Q: The target is a YdcF family protein from Hyphomicrobiales.

Target sequence: MDIKLISQCFFPPDSQAGADVAIVFGMSDPARPLARAVELFRARAVRMLLLTGGYNERLGAVEAHEMARLARRDGVPADAILVEDRAANTDENVGFAWELLENRFGRGGIGSVTLLTIHYHLRRACLAARRKFPAEVALHWACYPSLYYSAENWFEVERGWRDVKSEITKIERYYRLTLADIVRQTL

Starting minibinder: MSEIRKIVRDLRRATLNIAFAIADAASKSSSSSSSSATELAAEIQDKLFDIFDEVIKAIIKLAKKAEE

Predicted structure:
């Protein structure tokens, strides 16, 4: 097995398609996901941003609120921003986000979604979305890199090794997949 | 430090290779699709990660003492 296959799994290139909405996963440094989200919005790759994430102890604030503040500062109109501020894990991020989209636009109102998260988390975010979203919703993705490692060296850096191992273990546990299944599965 | 970085990289690569081989064997078992073989492979993988991480910690500690 070539470690490059694992790198390709967890550090994929962005999808090339636009979508109705970007679902932006919060993290402890909200400027990172938000900067990428604003790029997509300005490029007209998405029409709306759904910012999801509850209280983050490391941040000392609600992730979605901080991202919304930054989005408005960067010129995203308030009517293009949806806030989901309760989620404490990835399943809740996607589930509460979809609930909000259905409530706002009705069934069939959203046909396509871009998931926006840090590279190595993307596969688990996609798996979670496939469980929660109707099958006909087109799923796309956009990622931002770690500040600490890359596709080329994540296994040489303690933080990258931990982050990728954690995602592998969670995918195996939550979705009953093996490492071989993960490597073979296309997005 | 470049020598130690290479050793750590090579050990982590080996850990993933062993974990993949076990996972692949479990996936090819007639009982593996969502069964106890899949769960056992993941459990063995977790133990491998833990063992190799402890070995790597010890190697880094040894290298730091050698520099003093």
């Amino acid at each position: 097995m070539d470690i490059k296959l694992i790198s390709q799994c967890f550090f994929p290139p962005d999808s090339q398609a636009g979508a109705d909405v970007a679902i932006v996963f919060g993290m402890s440094d909200p400027a990172r996901p938000l900067a990428r989200a604003v790029e997509l919005f300005r490029a007209r790759a998405v029409r709306m941003l759904l910012l999801t994430g509850g209280y983050n102890e490391r941040l000392g604030a609600v992730e979605a609120h901080e991202m919304a503040r930054l989005a408005r500062r960067d010129g995203v109109p308030a009517d293009a921003i949806l806030v989901e501020d309760r989620a404490a894990n990835t399943d809740e991020n996607v589930g509460f986000a979809w609930e909000l989209l259905e409530n706002r636009f009705g069934r069939g109102g959203i046909g396509s979604v871009t998931l926006l998260t840090i590279h190595y988390h993307l596969r688990r975010a996609c798996l979670a979305a496939r469980r929660k979203f109707p099958a006909e919703v087109a799923l796309h993705w956009a990622c931002y890199p770690s500040l600490y490692y890359s596709a080329e060296n994540w296994f040489e850096v303690e933080r990258g090794w931990r982050d990728v191992k954690s995602e592998i273990t969670k995918i195996e546990r939550y979705y009953r997949l093996t490492l071989a299944d993960i490597v073979r599965q296309t997005l | 430090m470049s020598e130690i970085r290479k050793i750590v990289r090579d050990l982590r690569r080996a850990t993933l290779n062993i974990a993949f081989a076990i996972a692949d064997a479990a996936s090819k078992s007639s009982s593996s699709s969502s069964s106890s073989a899949t769960e056992l492979a993941a459990e063995i993988q977790d133990k491998l990660f833990d063992i190799f991480d402890e070995v790597i910690k010890a190697i880094i500690k040894l290298a730091k003492k050698a520099e003093e």

A: All structures and effects discussed here come from computation, not experiment.

Q: Would R9I/R13Q/A23D, in the binder's first helix, leave it binding any differently?

A: Yes, far more weakly, by prediction. R9I gives up a salt bridge to target E156. A23D replaces packing against target L179 with a backbone hydrogen bond and puts an acid near target E172, which may repel it. Binder F20 and D24 lose contacts too.

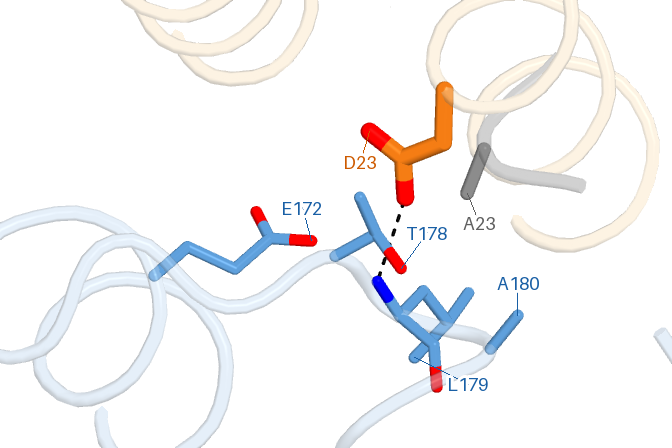
A23D is shown near target E172, T178 and L179, with the old side chain gray, the new one orange and target residues blue. In every panel, a dashed line is a polar contact in that particular model; a bond that most other predictions lack is treated as absent in the text.

Q: Is binding worse or better with R5K/F20Q/D46T?

A: Much worse, as modelled. R5K loses a salt bridge to target E156. Binder F20 rests against target M1, L179, A180 and V183; glutamine adds hydrogen bonds but covers less of this patch, which probably prefers a nonpolar partner.

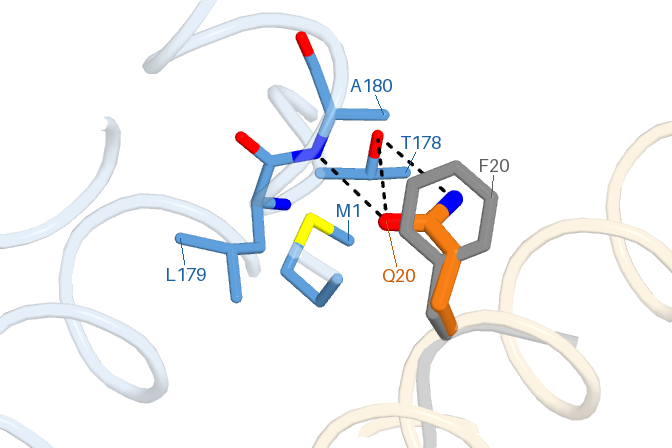
F20Q is overlaid on the new pose beside target M1, T178, L179 and A180.

Q: I'm thinking about R9I/N17D/D46K. Worth it?

A: Not for binding; no change is expected. Binder I9 still lies against target F155 and E156, without the salt bridge, while D46K removes an acid near target E172. These effects may be small or may cancel.

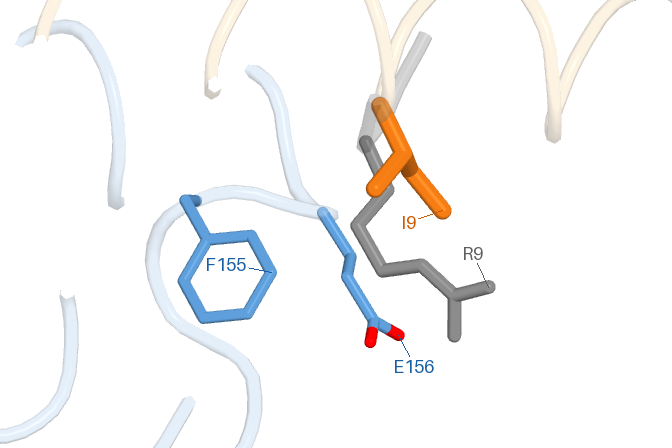
R9I appears with target F155 and E156.

Q: Is binding preserved in the R12Y/S33Y/F49Q candidate?

A: No, it is predicted to drop sharply, and no reliable complex emerges. Binder R12 ordinarily hydrogen-bonds to the target's F155 backbone and pairs with its E158. Both R12 and second-helix F49 lean on target W161, so either loss could matter. Binder S33, in the loop, has no stable contact to lose.

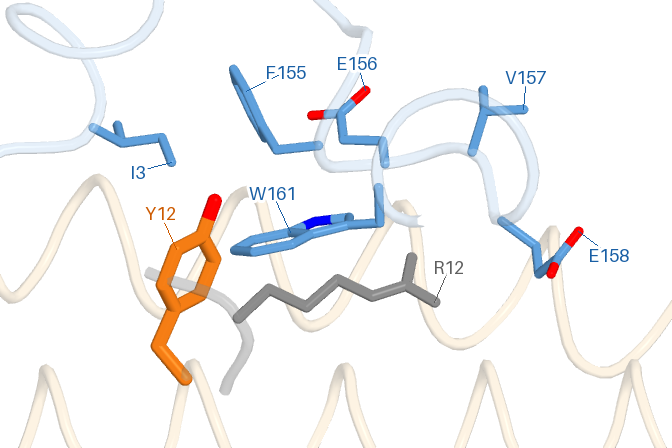
R12Y is drawn among target F155, E158 and W161.

Q: Would R5I/L16Q/T38N make any difference to binding?

A: Yes, predicted binding is far weaker, with the binder's placement uncertain. Binder L16 normally sits among target I3, I6, W154 and W161. Burying a polar amide in that hydrophobic pocket is plausibly costly, though the other mutations also replace contacting residues.

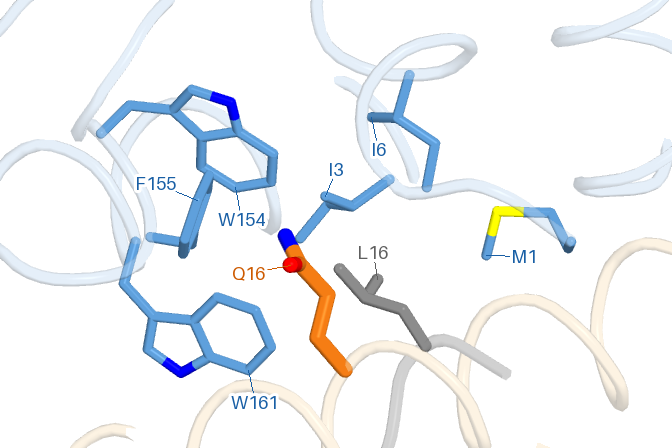
L16Q is laid onto the earlier pose among target I3, I6, W154 and W161.

Q: Does L16F/F49Q/D53E make binding worse or better?

A: Far worse in the prediction, which finds no convincing arrangement. All three original residues touch target W161, and binder D53 also pairs with target K165. Disturbing that tryptophan's neighbours together may be too much.

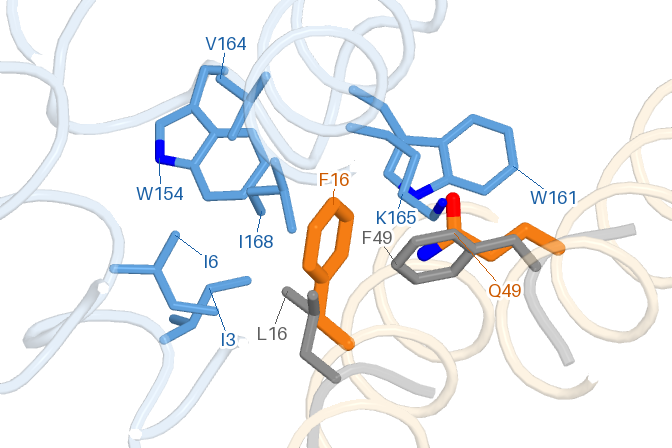
L16F and F49Q appear around target W154, W161 and K165.

Q: Is L16F/F20A/T38I worth trying?

A: Probably not; binding is predicted to fall. Binder F16 reaches target V164, K165 and I168 but leaves I3, and binder A20 keeps only target M1, suggesting alanine is too small for that patch. T38I trades target T178 for E172 and R176.

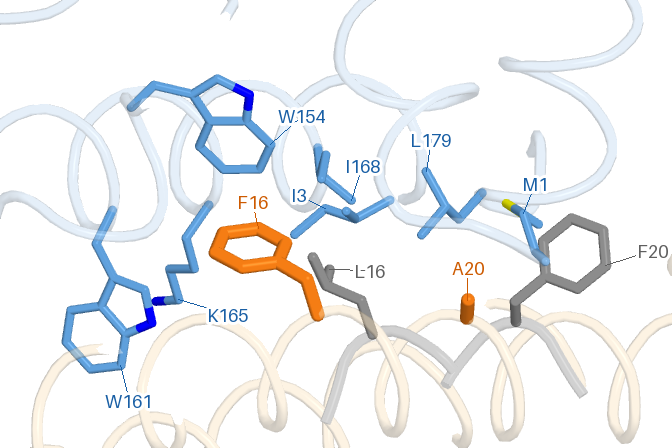
L16F and F20A are shown with target M1, I3, W161 and I168.

Q: Does binding survive D24E/S33G?

A: Yes, it is essentially preserved in the model. The longer acid keeps the salt bridge to target R184 and adds packing on target A180, while the binder's loop position still has no lasting contact. Neither mutation is kept.

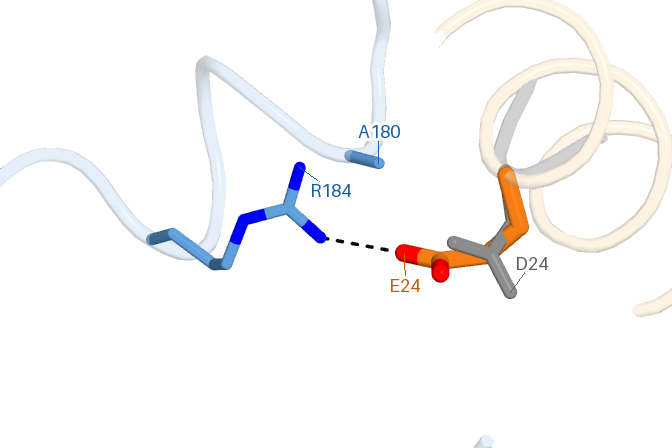
D24E sits beside target A180 and R184.

Q: Would L16A/A19K bind any differently?

A: Yes, it is expected to bind much more weakly, with no dependable pose. Alanine probably underfills the hydrophobic pocket, and lysine puts a long, charged side chain where binder A19 only grazes target L179.

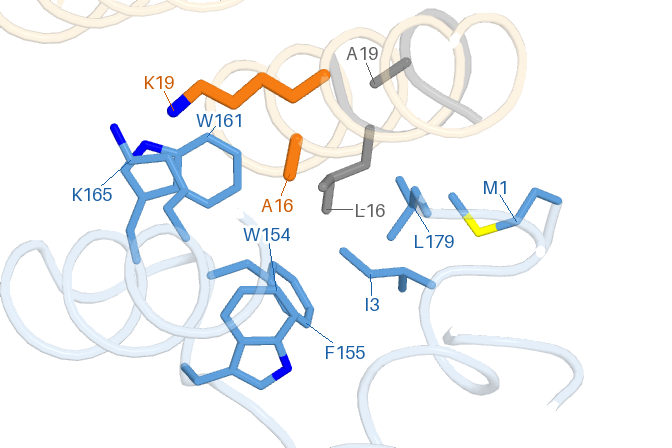
L16A and A19K are placed on the earlier pose near target W154, W161 and L179.

Q: Worse or better with A23Y/A42K/D53W?

A: Much worse, computationally, and the new contacts cannot be placed reliably. Bulky residues replace alanines near target L179 and E172, possibly crowding the interface. Tryptophan also cannot reproduce binder D53's salt bridge to target K165.

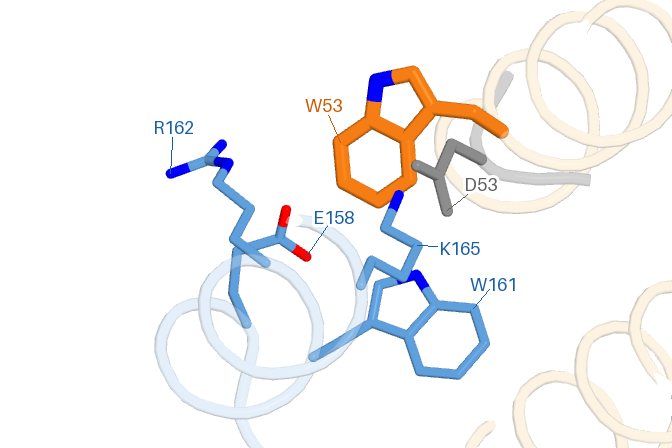
D53W is superimposed on the earlier pose beside target W161 and K165.

Q: What about R9N/R13L? Worth it?

A: Not for binding, which is predicted to stay about level. Binder N9 loses target F155 and the salt bridge to E156, while binder L13 keeps target I3 and picks up F155, perhaps compensating. The starting sequence remains the best design so far.

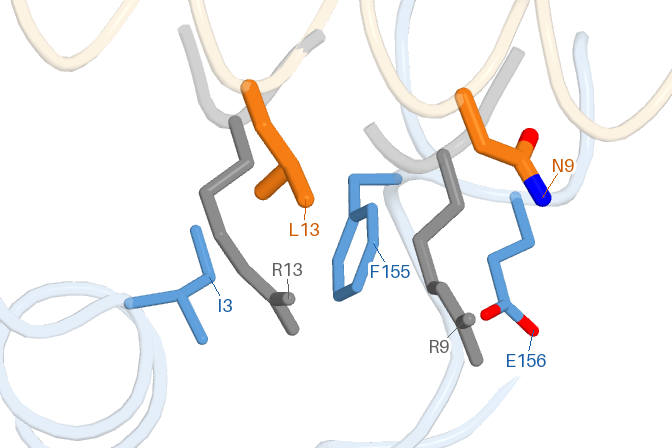
R9N and R13L appear with target I3, F155 and E156.

Q: Is binding preserved with L16M/S27N?

A: Preserved and improved, the prediction says. Binder M16 retains leucine's pocket contacts and also reaches target I168, plausibly because it is longer and more flexible. Binder N27 keeps the hydrogen bonds to target T178 and D181 and adds packing against T178. Either could explain the gain, and both carry forward into the new best design so far.

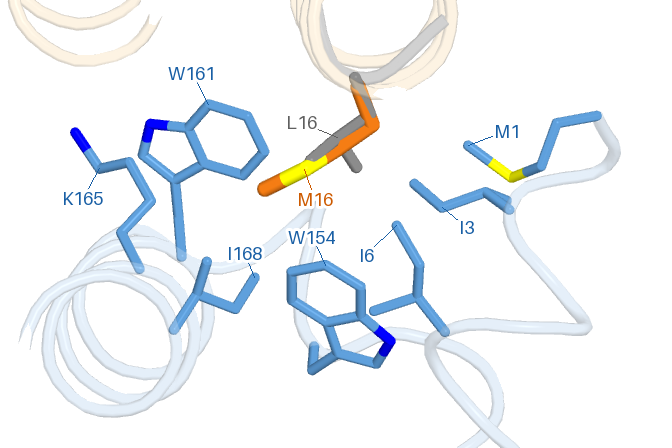
L16M is surrounded by target I3, I6, W154, W161 and I168.

Q: Would adding F20L/D46T/F49A change how that design binds?

A: Yes, modelled binding weakens. Binder L20 still covers much of the nonpolar patch, but A49 only brushes target K165, and binder M16 loses target W154. Removing either aromatic ring could be responsible.

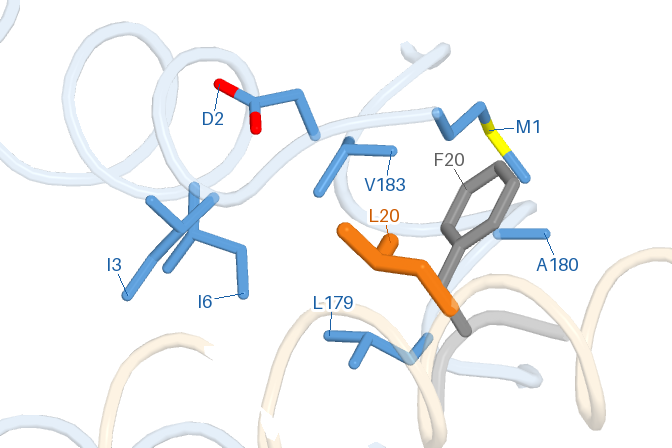
F20L is drawn against target M1, I6, L179 and V183.

Q: Is binding worse or better with M16L/F20A?

A: Far worse, by prediction. The binder shifts: its restored L16 lacks contact with target I3, I6 and W154, and its A20 leaves target M1, A180 and V183. Since leucine fills the pocket in the starting design, the missing ring is the likelier cause of the shift.

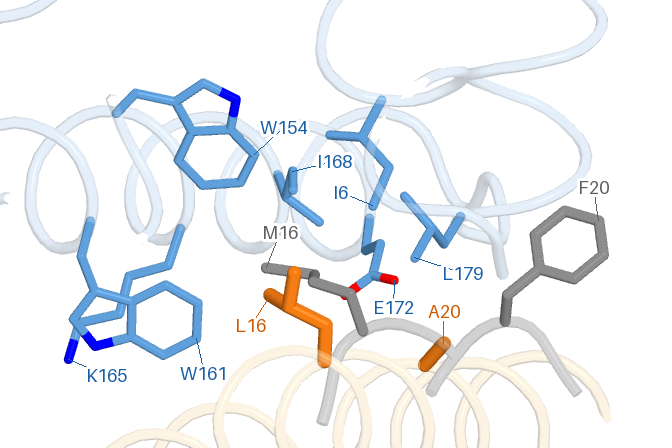
M16L and F20A are shown with target W154, W161, I168 and L179.

Q: I'm considering R9F/M16F. Worthwhile?

A: Probably not; a steep fall in binding is predicted. Binder F9 holds target F155 but loses E156, and binder F16 loses target I3. A rigid ring may suit the pocket less well, though these modest contact changes hardly explain so large a drop.

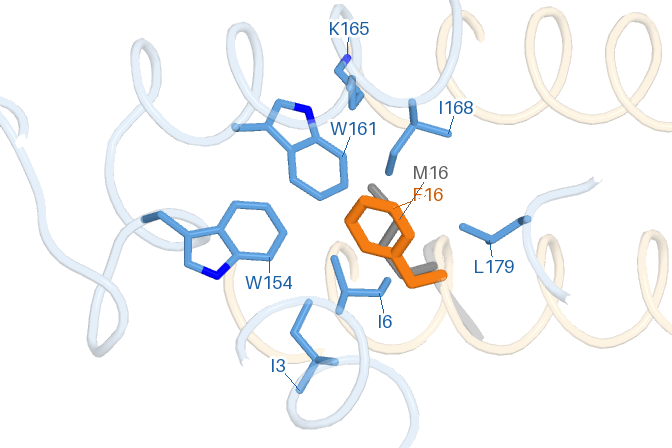
M16F appears among target I3, I6, W154, W161 and I168.

Q: Does the R12K/D24Y candidate preserve binding?

A: No, computed binding is greatly reduced, with no trustworthy pose. Lysine keeps the charge but lacks arginine's flat, hydrogen-bonding head, which may matter beside target F155, E158 and W161. Tyrosine also removes the charge that pairs with target R184.

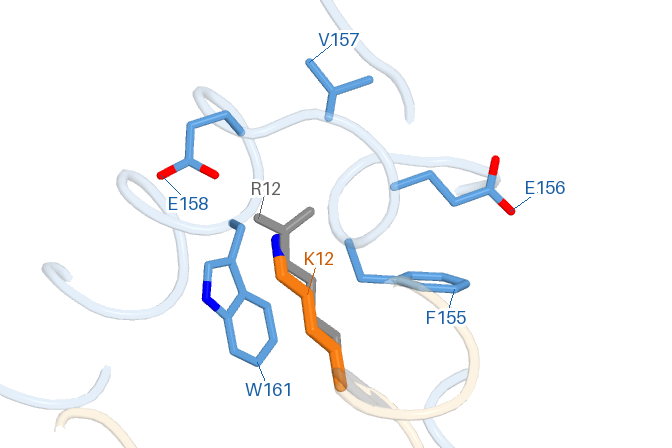
R12K is set on the earlier pose near target F155, E158 and W161.

Q: Would I4T/R13I/N17S bind any differently from the best design so far?

A: Yes, more strongly, as predicted, so these mutations are kept. Binder I13 touches target I3 and F155 as arginine does, but its nonpolar side chain may suit them better. Binder S17 turns a glancing contact into a hydrogen bond to the target's M1 backbone, while T4 makes no stable contact. Their contributions cannot be separated.

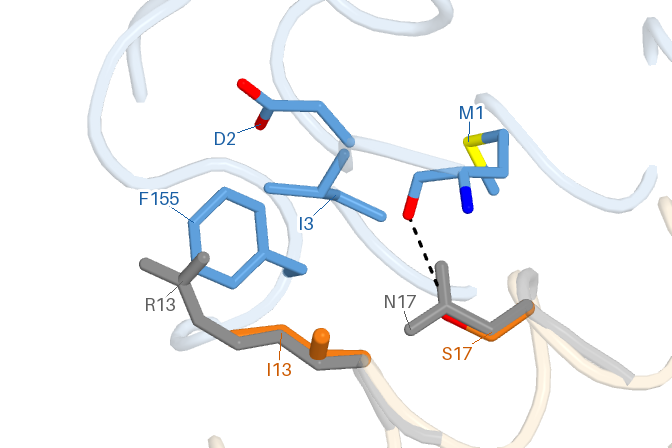
R13I and N17S are shown beside target M1, I3 and F155.

Q: Which design comes out best overall?

A: That candidate, which carries I4T/R13I/L16M/N17S/S27N. It is predicted to bind better than the start, with a confidently modelled interface.

Final sequence: MSETRKIVRDLRIATMSIAFAIADAANKSSSSSSSSATELAAEIQDKLFDIFDEVIKAIIKLAKKAEE

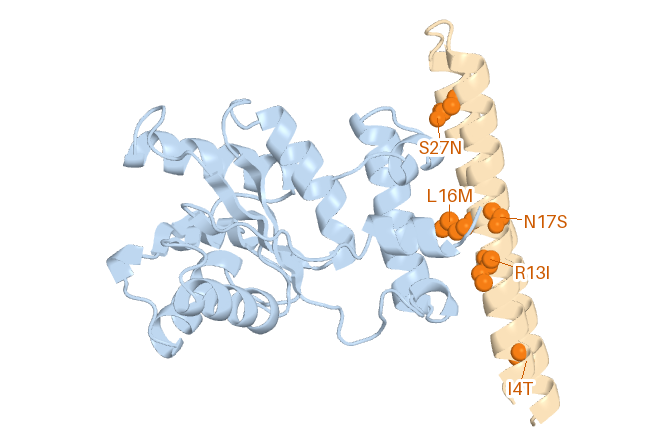
The final complex shows the target in pale blue and the binder in pale orange, with side chains changed from the start as orange spheres.

Q: So what does this target want from a binder?

A: The predictions favor a hydrophobic face on the first helix: methionine at 16 for the pocket around target W154 and W161, phenylalanine at 20 against target M1 and V183, isoleucine at 13 and a small alanine at 23.

Around that face, they favor arginine at 12 for target E158, an acid at 24 for target R184, and compact hydrogen-bonding residues at 17 and 27. On the second helix, they favor keeping F49 and D53 against target K165. Binder position 9 tolerates isoleucine or asparagine.

They disfavor candidates with glutamine, alanine or phenylalanine at 16, an acid or a bulky ring at 23, or replacements of binder R12, F20, F49 or D53. Because the mutations come in groups, each of these preferences is an inference.